Side-chain replacements in a minibinder against Immunity protein 22

Target, Immunity protein 22 from Bacillales: MEKKGYVSMFIGDVSSFEELESYVMQSYTEDGDWVNSQFEKDFSIEYYDEDFLEVEFYNEPSNDLRVILKGFSYDEKIIPGFIGICGEYLDQEVNSVILLYNFAYDGTVKETNRFRFLGALPYM

Starting binder, 83 residues: DEADLLVHRAKRRMSPENAAELERAVAGGIGEAIEASERLLARVQKQYARDKNNGSVSSQEKWRQAAAIRLLQRLIRVLKAMQ

The site combined acidic and aromatic surfaces. Binder helix 1 lay against target Phe52, Glu54 and the loop from Gly71 to Tyr74. Helix 4 reached from target Phe17 and Glu21 to the acidic loop of Asp49, Glu50 and Asp51. Binding was never measured; all structures and outcomes were computed predictions. Each mutant was made from the best design so far, called the incumbent.

Per the model, histidine in place of Arg9 probably boosted affinity, and it was carried forward. On helix 1, arginine had formed a salt bridge with target Glu54 and hydrogen bonds to the target backbone. Histidine instead hydrogen-bonded to Glu54 and rested against target Phe52 and Tyr101, while binder Arg13 gained a salt bridge to Glu54. A more compact side chain may have suited this spot.

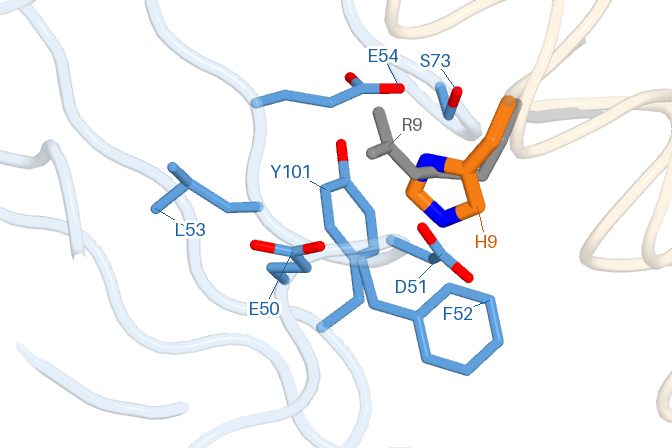
Histidine in place of Arg9 near target Phe52, Glu54 and Tyr101, with the old side chain gray, the new one orange and target residues blue. Throughout, dashed lines are the polar contacts of just the one model drawn; the text goes by what most predictions agree on, which may be fewer bonds.

Carrying valine in place of Leu5, lysine in place of Leu6 and leucine in place of Arg74, the binder was predicted to be far weaker than the incumbent. All three original residues had touched target Phe52, and Arg74 had also paired with target Asp49 and Asp51. The mutant could not be placed reliably, and no single replacement could be blamed.

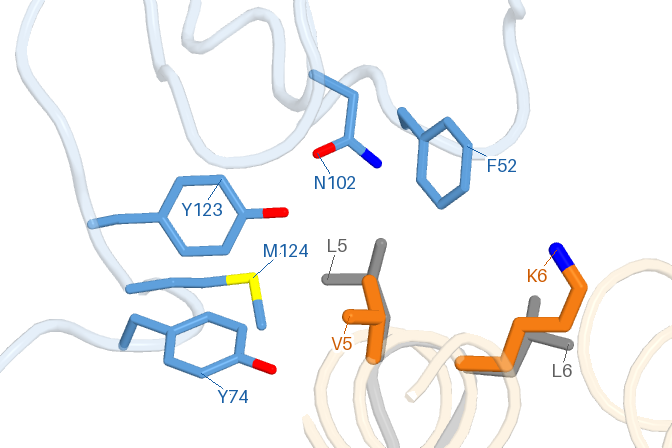
Valine in place of Leu5 and lysine in place of Leu6, near target Phe52, Tyr74 and Tyr123.

Valine in place of Arg74, alone, gave a far worse binder in the prediction. Again no dependable binding geometry emerged. A short hydrocarbon side chain on helix 4 presumably left the two target aspartates without their charged partner.

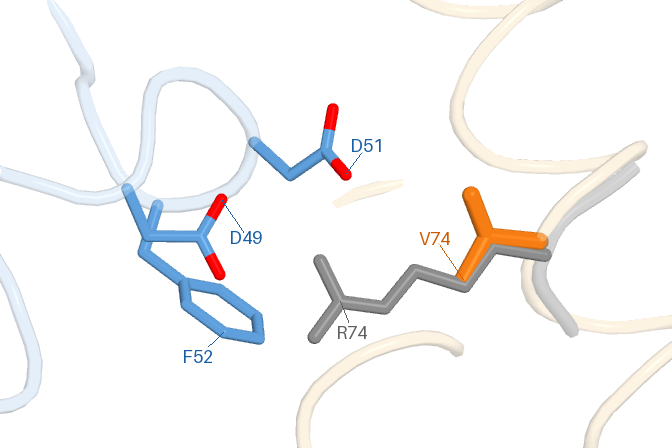
Valine in place of Arg74, near target Asp49, Asp51 and Phe52.

Per the model, tyrosine in place of Trp63 probably enhanced recognition of the target, and this mutant became the incumbent. Both rings reached from helix 4 to target Phe17, Glu21 and Val55, so the contacts did not explain the gain.

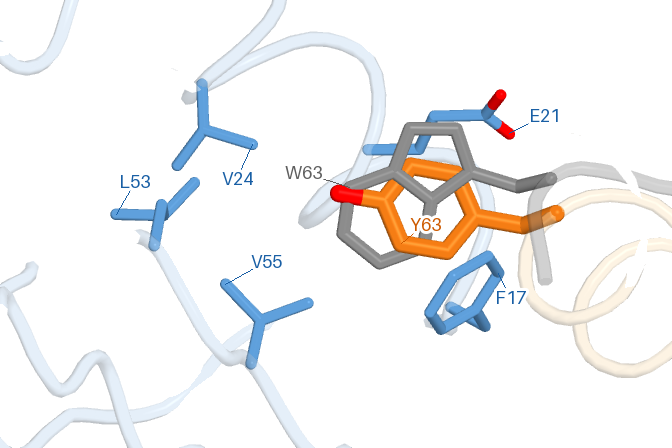
Tyrosine in place of Trp63, near target Phe17, Glu21 and Val55.

Lysine in place of Arg74 led to a large loss of predicted affinity. Lysine kept the salt bridges to target Asp49 and Asp51 but no longer lay against Phe52. Positive charge was apparently insufficient; arginine, with its longer reach and flat guanidinium group, may have served the carboxylates and the ring together.

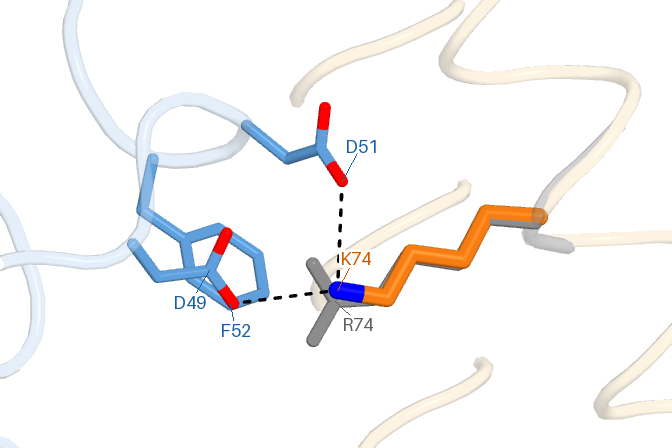
Lysine in place of Arg74, near target Asp49, Asp51 and Phe52.

Per the model, asparagine in place of Arg74 probably lowered affinity sharply. The short, neutral amide hydrogen-bonded to target Asp51 but gave up the salt bridges and the Phe52 contact. New packing of binder Leu6 against Asp51 did not compensate.

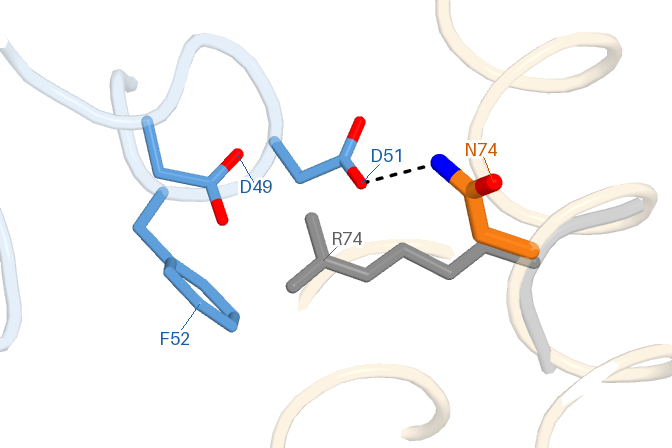
Asparagine in place of Arg74, near target Asp49, Asp51 and Phe52.

With asparagine in place of Arg12, the binder was predicted to be about as strong as the incumbent, which was retained. From helix 1, arginine had formed salt bridges with target Glu54 and Glu56, touched Phe72 and bonded to the Val55 backbone. Asparagine kept only the packing against Glu54 and a hydrogen bond to the target Gly71 backbone, suggesting that these salt bridges were dispensable.

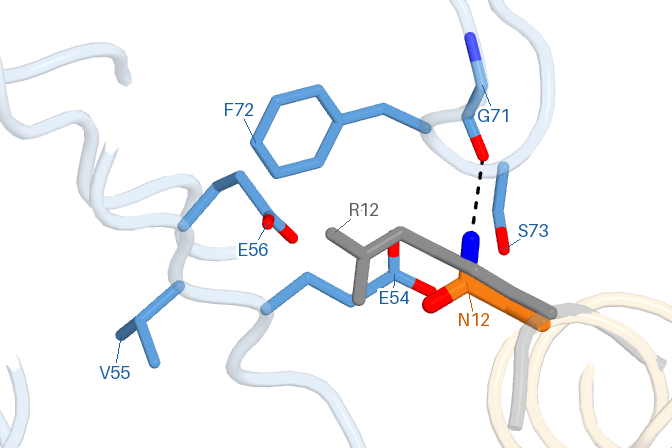
Asparagine in place of Arg12, near target Glu54, Glu56 and Gly71.

Glutamine in place of Asp1 made no appreciable change in computed binding and was not kept. Neither residue, at the binder's amino terminus, made lasting contact with the target.

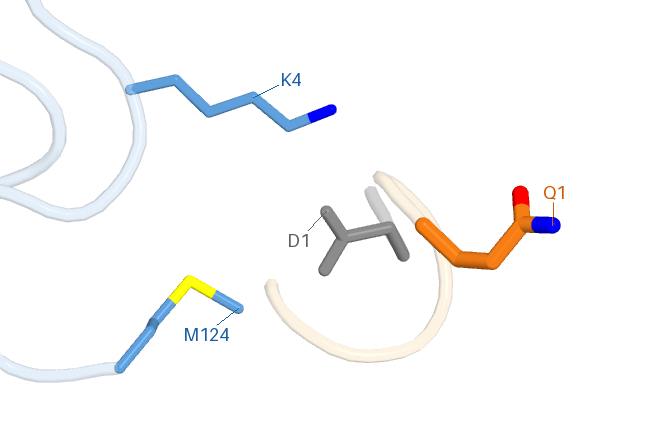
Glutamine in place of Asp1, with target Lys4 and Met124.

Per the model, tyrosine in place of His9 probably impaired recognition. Its hydroxyl reached target Asn102 and Tyr123, but the Glu54 contacts disappeared, and binder Leu5, Leu6 and Arg74 all lost touch with target Phe52. The larger ring seemed to win hydrogen bonds at the expense of neighboring packing.

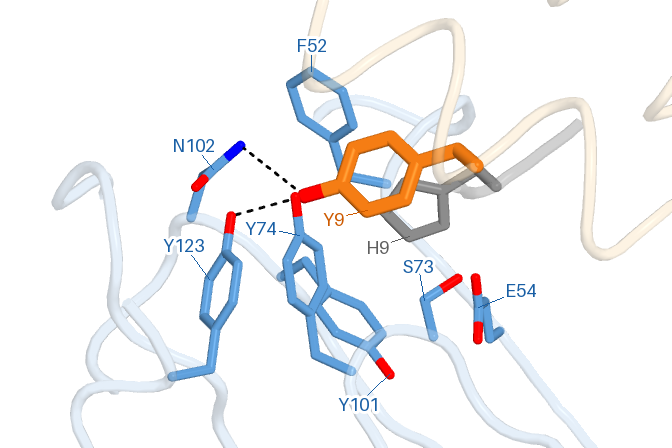
Tyrosine in place of His9, near target Phe52, Asn102 and Tyr123.

Glutamate in place of Arg13, together with tryptophan in place of Tyr63, brought a gain in predicted affinity, and both were carried forward. Tryptophan kept the tyrosine's contacts and added target Leu53. On helix 1, Glu13 lost a hydrogen bond to the Leu53 backbone and exchanged a salt bridge with target Glu54 for a close approach of like charges. Since that should be unfavorable, and tyrosine had earlier outperformed tryptophan, the contacts did not readily explain the result.

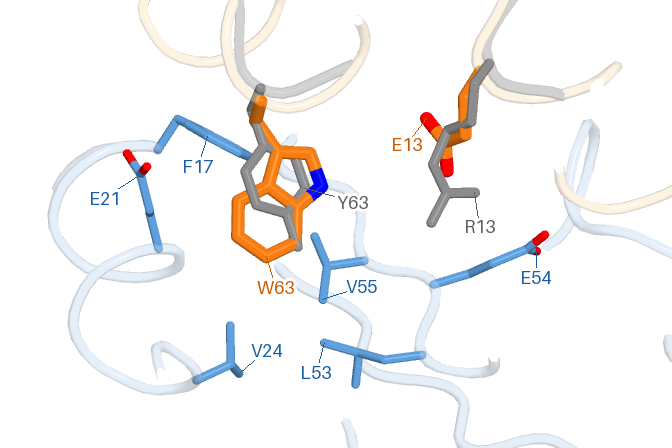
Tryptophan in place of Tyr63 and glutamate in place of Arg13, near target Phe17, Leu53 and Glu54.

Per the model, lysine in place of Ser59 probably did not alter affinity, so serine stayed. On helix 4, serine had hydrogen-bonded to target Glu18. Lysine traded that bond for a salt bridge to target Glu21 and wider packing that included Phe17, apparently an even exchange.

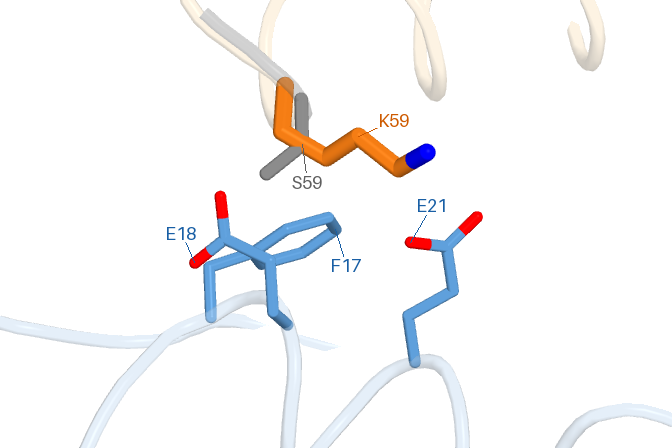
Lysine in place of Ser59, near target Phe17, Glu18 and Glu21.

Carrying serine in place of Asp4, glutamate in place of His8 and aspartate in place of Leu71, the binder was expected to be far weaker than the incumbent. Asp4 and His8 on helix 1 had hydrogen-bonded to target Tyr74, and Leu71 on helix 4 had rested against target Asp51. The mutant's placement was uncertain. Repulsion between Asp71 and Asp51 was one plausible cause and loss of the histidine ring another, but neither was isolated.

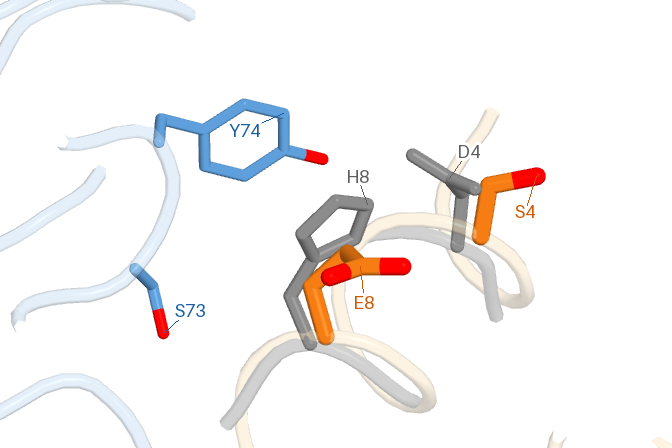
Glutamate in place of His8 and serine in place of Asp4, laid onto the earlier design's pose near target Ser73 and Tyr74.

Tyrosine in place of Leu5, lysine in place of Ser59 and valine in place of Arg70 gave a far worse modelled binder, with no trustworthy orientation on the target. Leu5 had nestled among target Phe52, Tyr74, Tyr101 and Tyr123, and Arg70 had paired with target Glu50 and Asp51. Because Lys59 alone had been neutral, suspicion fell on crowding at position 5, lost salt bridges at position 70, or both.

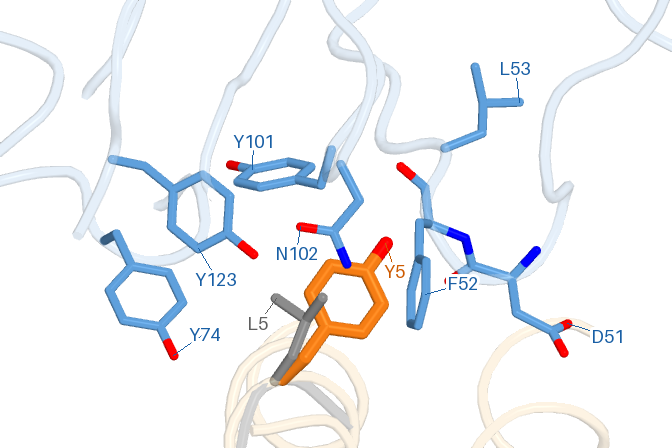
Tyrosine in place of Leu5, laid onto the earlier design's pose near target Phe52, Tyr74, Tyr101 and Tyr123.

Per the model, arginine in place of Gln60 probably enhanced recognition, and it was adopted. This helix 4 position stayed against target Phe17, while its hydrogen bond to target Glu56 became a salt bridge. The charge pairing presumably outweighed the loss of binder His9's bond to target Ser73 and binder Arg12's packing against target Gly71.

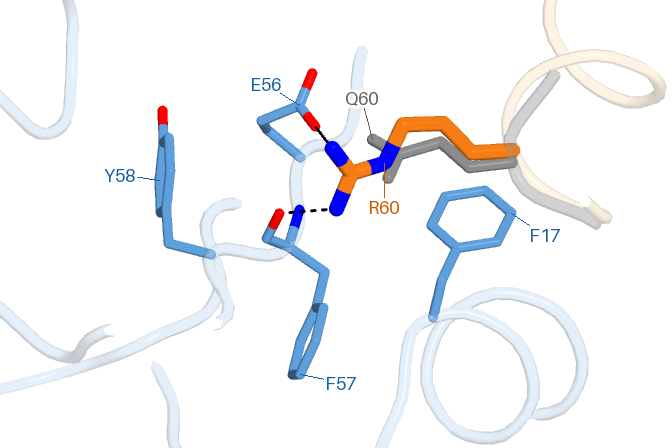
Arginine in place of Gln60, near target Phe17 and Glu56.

Valine in place of His9, leucine in place of Ser59 and aspartate in place of Arg64 produced a gain in predicted affinity and a new incumbent. Valine touched only target Glu54, without histidine's hydrogen bond, while binder Leu5 regained target Tyr101 and binder Glu13 no longer sat close to Glu54. Leu59 exchanged serine's hydrogen bond for packing across target Phe17, Glu18 and Glu21. Position 64 on helix 4 had no persistent contact before or after. The credit could not be apportioned from this mutant.

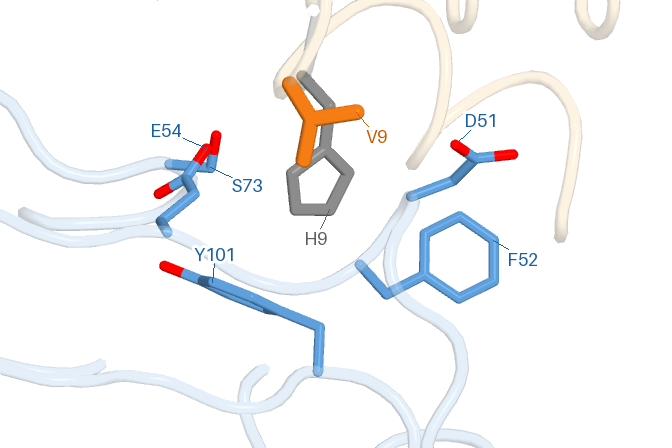
Valine in place of His9, near target Phe52, Glu54 and Tyr101.

Per the model, serine in place of Leu59 probably left affinity unchanged, and leucine was retained. Serine recovered the hydrogen bond to target Glu18 but lost Phe17 and Glu21. This reversal suggested that the preceding gain came from Val9, Asp64 or both.

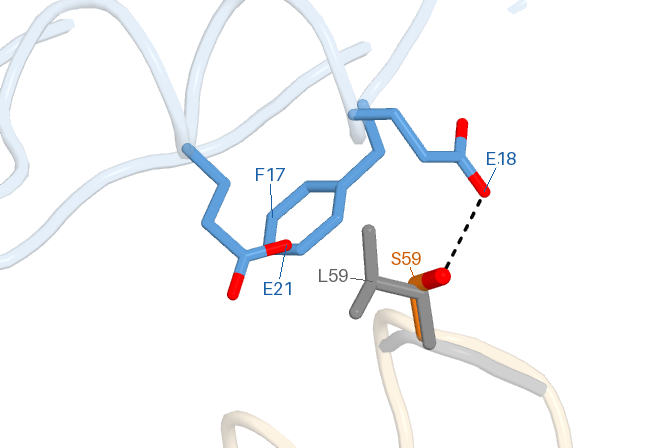
Serine in place of Leu59, near target Phe17, Glu18 and Glu21.

Best design overall: DEADLLVHVAKREMSPENAAELERAVAGGIGEAIEASERLLARVQKQYARDKNNGSVSLREKWDQAAAIRLLQRLIRVLKAMQ

It differed from the start by Val9, Glu13, Leu59, Arg60 and Asp64, and was predicted to bind far better, through a confidently modelled interface.

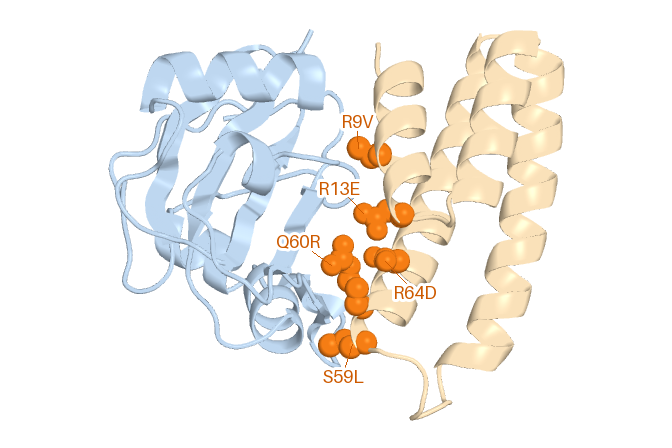
The whole final complex, with the target pale blue, the binder pale orange and side chains that differ from the start as orange spheres.

The predictions most clearly favored arginine at binder position 74, engaging target Asp49, Asp51 and Phe52 together; even lysine was a poor substitute. They also favored arginine at 60 opposite target Glu56, with an aromatic ring at 63 against target Phe17. At position 9, designs with compact histidine or valine fared better than those with arginine or tyrosine. Binder Asp4, Leu5, Leu6, His8, Arg70 and Leu71 appeared worth preserving, although they were changed only in groups, whereas positions 1, 12 and 59 tolerated the replacements tried. The changes to avoid were those that loosened packing around target Phe52 or withdrew arginine from the acidic loop beside it.